Researcher: The target is SufE from Actinomycetes, a sulfur-transfer protein, and the binder is a nanobody. The site is a patch of helices and neighbouring loops.

Target sequence: MSLPAELAEIVADFKAVDGQDKLQLLLEFSSELPELPSHLEQAAMEPVPECQSPLFLDVDASDRDEVRLYFSAPAEAPTTRGFASILQQGLDGQSADAILAVPDDFYADLGLAALISPLRLRGMSAMLTRIKRRLS

Starting nanobody: QVQLVESGGGLVRTGGSLRLSCAASGSTLKNALFKWYRQAPGLQREWIATIFGAEPLNYASSVEGRFTGSRENEETVYLYLNNLEPEDTAVYYCEVYLFSTKESYWGQGTQVTVSS

How does the nanobody sit there?

Modeller: All structures here are computed, and each effect on binding comes from calculation, not measurement. Numbering runs sequentially along each chain, without an antibody scheme. CDR1 and CDR3 meet the target helix bearing Gln20, Asp21, Leu23, Gln24 and Leu27. CDR2 also touches that helix and reaches target Glu76 to Thr80, Ser117 and Arg120. The starting design is our reference until a variant beats it.

Researcher: What do the nanobody changes L33W, E55N and Y97L do?

Modeller: Predicted binding is far weaker, and the variant has no reliable placement. In the reference, Glu55 hydrogen-bonds to target Ser53, Thr79 and Thr80 and forms a salt bridge with Arg120, which neutral Asn cannot do. Leu97 lacks the hydroxyl that bonds to target Asp21, and Trp33 may crowd Gln20 and Leu23. Any of these could contribute.

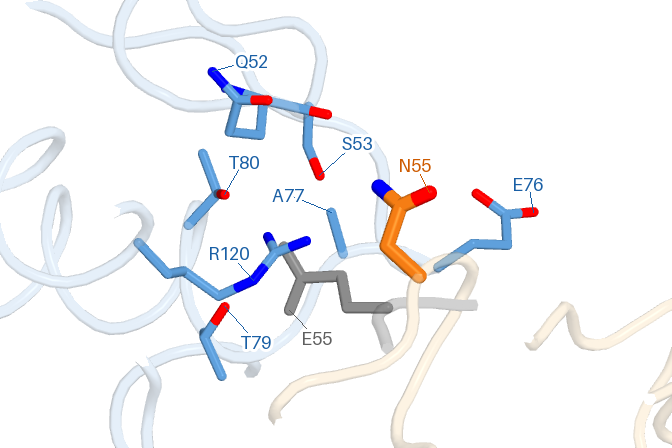
E55N laid onto the reference pose near target Ser53, Thr79, Thr80 and Arg120, with the old side chain gray, the new one orange and target residues blue. Throughout, dashed lines are the polar contacts of just the one model drawn; the text counts only contacts that most of the models share.

Researcher: And L29F, F52L and A54S?

Modeller: This is a better predicted binder and becomes the reference. In CDR2, Leu52 keeps target Leu27 and Pro78 but gives up Leu23 and Thr79. Ser54 retains the backbone bond with target Glu76 and adds another hydrogen bond to that backbone. Neither residue at CDR1 position 29 touches the target steadily. The credit is shared.

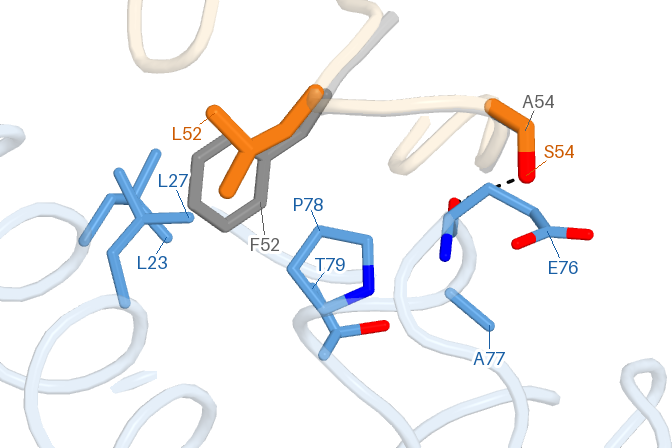
F52L and A54S beside target Leu23, Leu27, Glu76 and Pro78.

Researcher: What about F99Y in CDR3?

Modeller: It brings a large predicted loss. The ring still rests against target Leu23, Gln24 and Leu27, and Tyr99 adds a hydrogen bond to the Gln20 backbone. However, the nanobody's Tyr97 loses both Gln20 and Asp21, so making room for the hydroxyl may displace that neighbour.

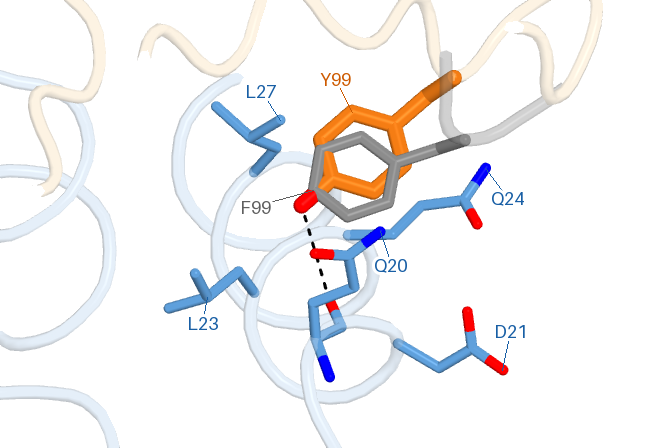
F99Y beside target Gln20, Asp21, Leu23, Gln24 and Leu27.

Researcher: How do N58S, F99Q and K102P fare?

Modeller: Predicted affinity is much lower, with no trustworthy pose. Gln99 replaces the ring that covers the target's leucines, Pro102 cannot make lysine's salt bridge with target Asp21, and Ser58 shortens a side chain touching Ser117. Their effects cannot be separated.

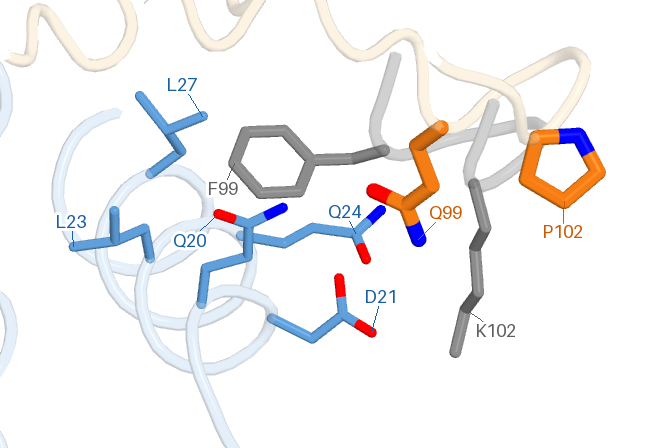
F99Q and K102P laid onto the reference pose near target Asp21, Leu23 and Leu27.

Researcher: What happens with S54D, P56D and L57F?

Modeller: The variant is predicted to bind far more weakly, and its position is uncertain. All three reference residues make backbone hydrogen bonds, to target Glu76, Arg120 and Ser117 respectively. Two new acids near Glu76 and the nanobody's Glu55 may cause repulsion, while Phe57 may be too bulky between target Leu23 and Thr79.

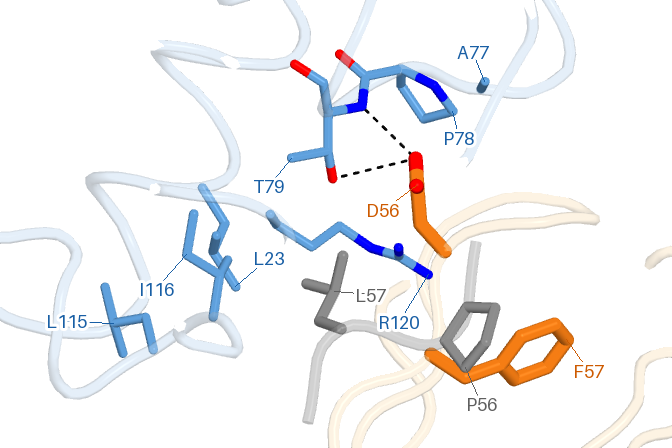
L57F and P56D near target Leu23, Thr79 and Arg120.

Researcher: And P56V alone?

Modeller: Predicted binding is stronger, so Val56 joins the reference. Its backbone bonds to target Arg120 just as proline's does, while the nanobody's Leu57 loses one hydrogen bond to Ser117. These contacts don't explain the gain, though removing proline's ring might let the loop relax.

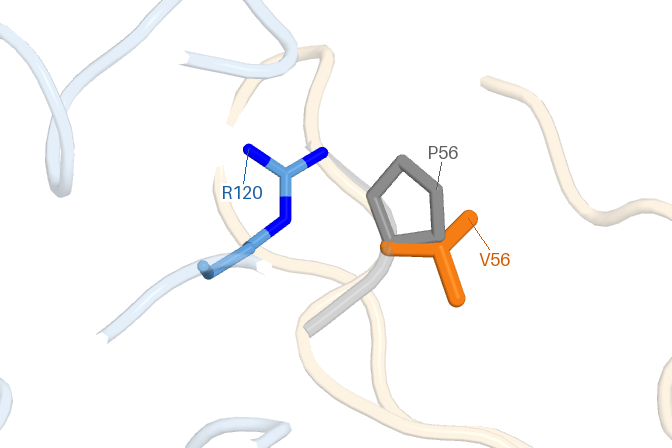
P56V beside target Arg120.

Researcher: What does L33Y do in CDR1?

Modeller: It makes a much poorer predicted binder. Leu33 touches target Gln20 and Leu23, whereas Tyr33 hydrogen-bonds to Gln20 and leaves Leu23. The nanobody's Lys35 loses its own bond to Gln20, and Tyr97 loses Gln20 and Asp21. The larger ring seems to disrupt an existing polar network.

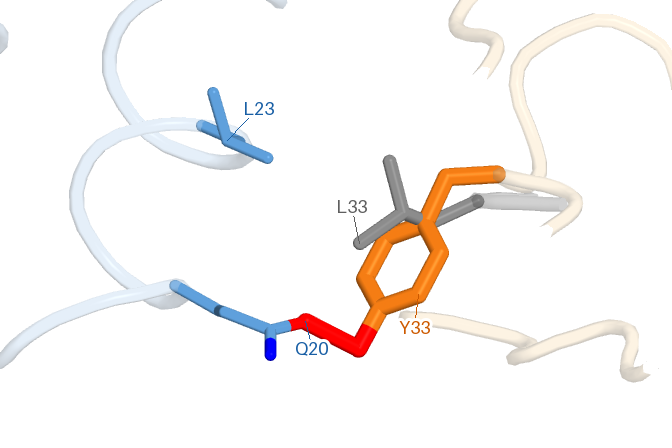
L33Y beside target Gln20 and Leu23.

Researcher: How about L52R?

Modeller: The predicted loss is large, and no dependable pose emerges. Leu52 lies against target Leu27 and Pro78, a nonpolar surface that probably suits a long, charged side chain poorly.

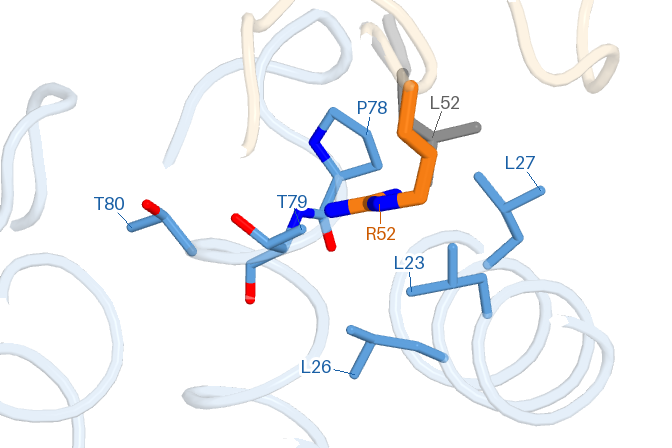
L52R laid onto the reference pose near target Leu23, Leu27 and Pro78.

Researcher: And L52E, S54R and V56Y together?

Modeller: Predicted affinity is far lower, without a settled binding mode. Glu52 would bring charge to that same nonpolar surface, while Arg54 and Tyr56 add bulk where the backbone approaches target Glu76 and Arg120. No single change can be blamed.

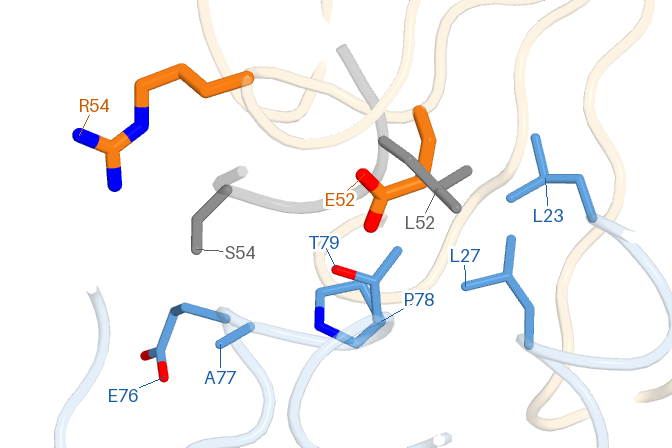
L52E and S54R near target Leu27, Glu76 and Pro78.

Researcher: What of N31D, E55L and Y97L?

Modeller: Predicted binding is again much weaker, and the pose is unresolved. Leucine can reproduce neither Glu55's polar network nor Tyr97's bond to target Asp21. Asp31 also puts a charge where asparagine touches target Leu27. All three are plausible costs.

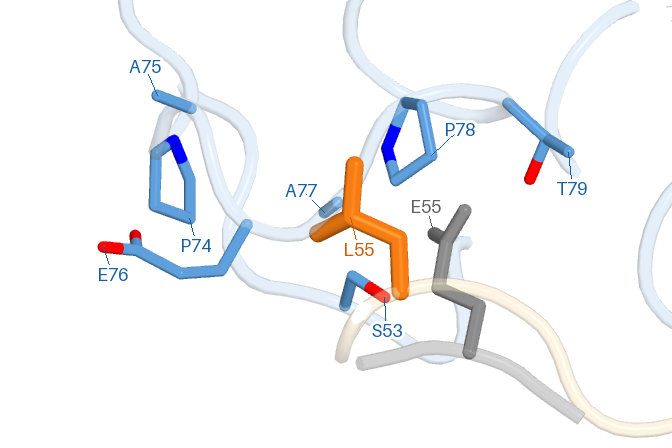
E55L laid onto the reference pose near target Ser53, Ala77, Pro78 and Thr79.

Researcher: How does the variant with S54F, E55M and F99Y compare?

Modeller: It is a far poorer predicted binder that cannot be placed reliably. F99Y is already costly alone. In addition, Met55 lacks the carboxylate that pairs with target Arg120, and Phe54 lacks serine's hydroxyl beside Glu76.

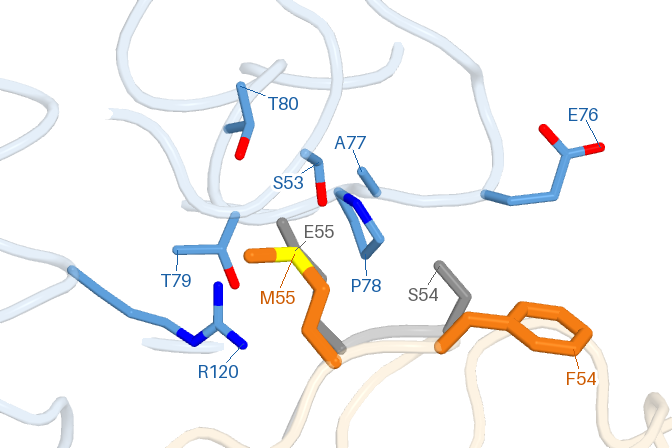
E55M and S54F near target Ser53, Glu76, Thr79 and Arg120.

Researcher: And S54G, Y97F and F99N?

Modeller: They give a large predicted loss and no convincing pose. Gly54 and Phe97 each remove a hydroxyl, beside target Glu76 and Asp21 respectively. Asn99 is small and polar where a ring covers target Leu23 and Leu27, so the damage may be spread across both loops.

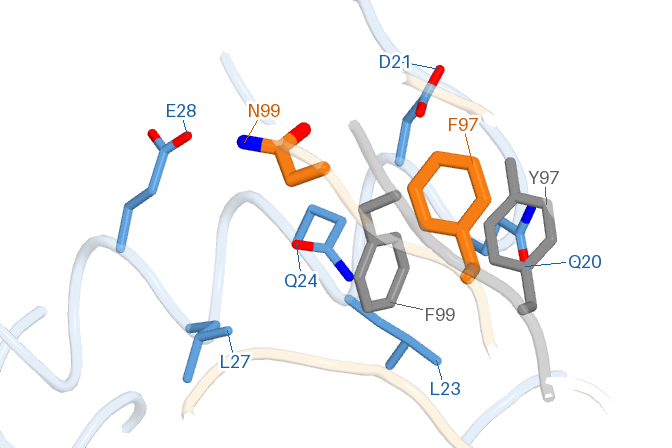
F99N and Y97F near target Gln20, Asp21, Leu23 and Leu27.

Researcher: What do S54Y, L57S and K102R do?

Modeller: This variant is predicted to bind much more weakly. Arg102 preserves the salt bridge with target Asp21, but Tyr54 only grazes Glu76 and Pro78, losing serine's hydrogen bonds. Ser57 keeps the backbone bond with target Ser117 while leaving Leu23 and Thr79. The nanobody's Leu52 shifts from Pro78 to Leu23, and Glu55 loses some hold on Thr79 and Thr80. That suggests CDR2 is unseated.

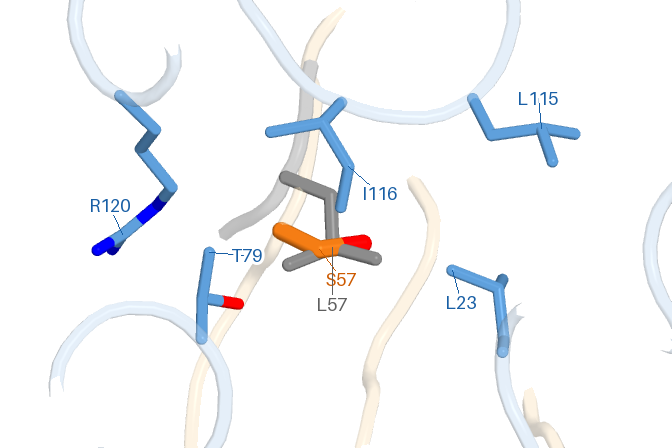
L57S near target Leu23, Thr79 and Ile116.

Researcher: What if L52F restores the original residue?

Modeller: Predicted affinity is much lower. Phe52 regains target Leu23 and Thr79 while keeping Leu27 and Pro78, yet the nanobody's Tyr97 loses its bond to Asp21. The ring may shift how the nanobody sits. This isolates a preference for leucine in the current reference, despite its smaller footprint.

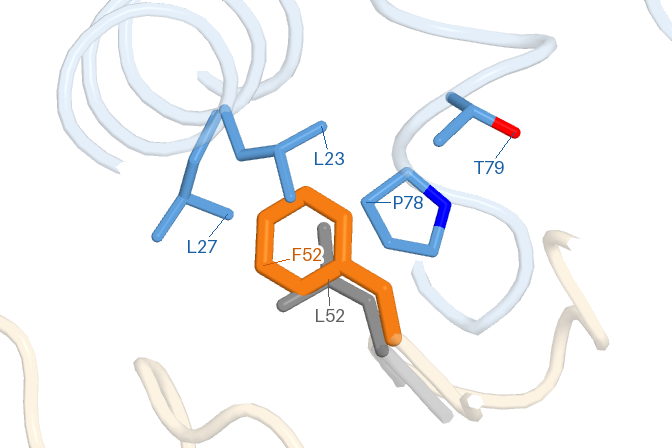
L52F beside target Leu23, Leu27, Pro78 and Thr79.

Researcher: And L52E by itself?

Modeller: Predicted binding is far weaker, with no credible placement. Either charge is therefore disfavoured at position 52, probably because target Leu27 and Pro78 offer nothing to compensate for burying it.

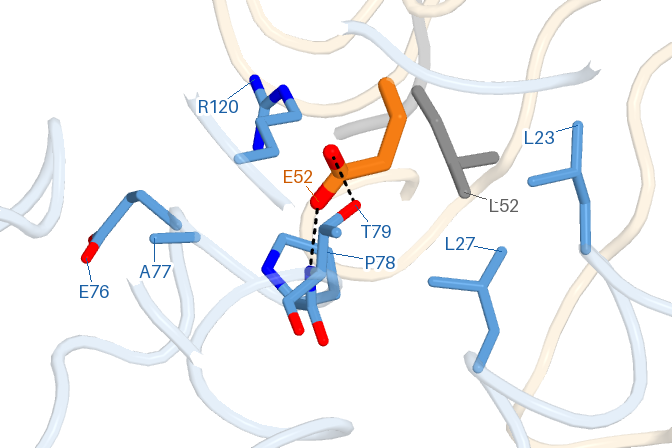
L52E near target Leu23, Leu27 and Pro78.

Researcher: What about T28D, G53L and N58K?

Modeller: They yield a predicted gain and enter the reference. The nanobody's Gly53 only brushes target Glu76 and Pro78, whereas Leu53 nestles against both and Leu27. Asn58 touches only target Ser117, but Lys58 also lies along Leu115 and Ile116 and hydrogen-bonds to the Ala113 backbone. Position 28 has no steady contact either way. The added coverage may outweigh losing Glu55's bond to the Thr80 backbone and Leu57's contact with Thr79, though no change is isolated.

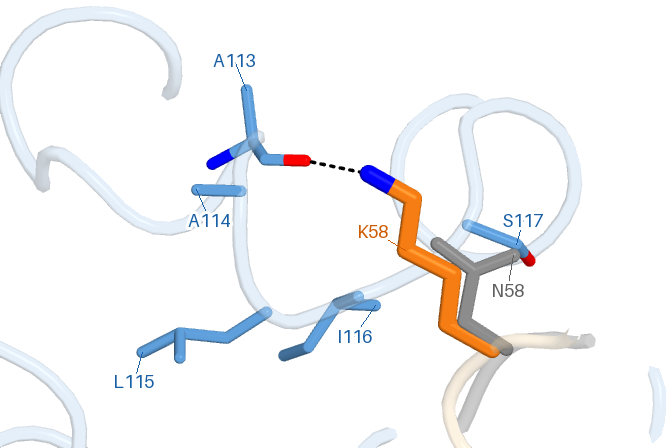
N58K beside target Ala113, Leu115, Ile116 and Ser117.

Researcher: And S54K, K58W and Y97Q?

Modeller: The predicted loss is large. Lys54 keeps the backbone bond with target Glu76 but not serine's extra one. Trp58 touches target Leu115 and Ile116 but loses Ala113 and Ser117. Gln97 scarcely reaches Gln20 and drops the Asp21 bond. The nanobody's Leu57 regains Thr79, but Leu52 and Leu53 leave Leu27, and Phe99 leaves Asp21, suggesting a broadly looser fit.

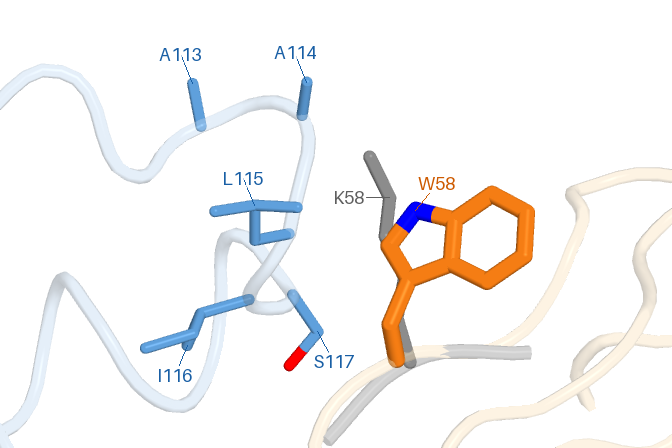
K58W beside target Ala113, Leu115, Ile116 and Ser117.

Researcher: Which design is best overall?

Modeller: The reference carrying T28D, L29F, F52L, G53L, A54S, P56V and N58K. It is predicted to bind far more tightly than the start, with a confidently modelled interface.

Its sequence: QVQLVESGGGLVRTGGSLRLSCAASGSDFKNALFKWYRQAPGLQREWIATILLSEVLKYASSVEGRFTGSRENEETVYLYLNNLEPEDTAVYYCEVYLFSTKESYWGQGTQVTVSS

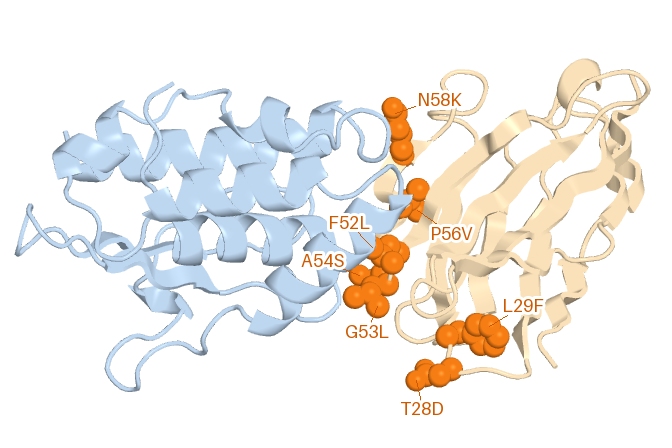
The whole final complex, with the target pale blue, the nanobody pale orange and side chains that differ from the start as orange spheres.

Researcher: So what does this target want from a binder?

Modeller: In CDR2, the predictions favour leucines at 52 and 53 over target Leu27 and Pro78, a small Ser54 against Glu76, and Glu55 linking Ser53, Thr79, Thr80 and Arg120. Val56 and Leu57 supply backbone bonds, and Lys58 reaches along the target's Ala113 loop. At the helix, they favour Leu33 and Phe99 against target Leu23, Lys35 bonding to Gln20, and Tyr97 and a positive residue at 102 engaging Asp21. Support is clearest for 33, 52, 56 and 99, where single changes are compared.

The predictions argue against charge or phenylalanine at 52 and tyrosine at 33 or 99. Less directly, they discourage bulk at 54 and replacing Glu55 or Tyr97. An added contact is predicted to be a poor trade when it disturbs the network around target Gln20 and Asp21.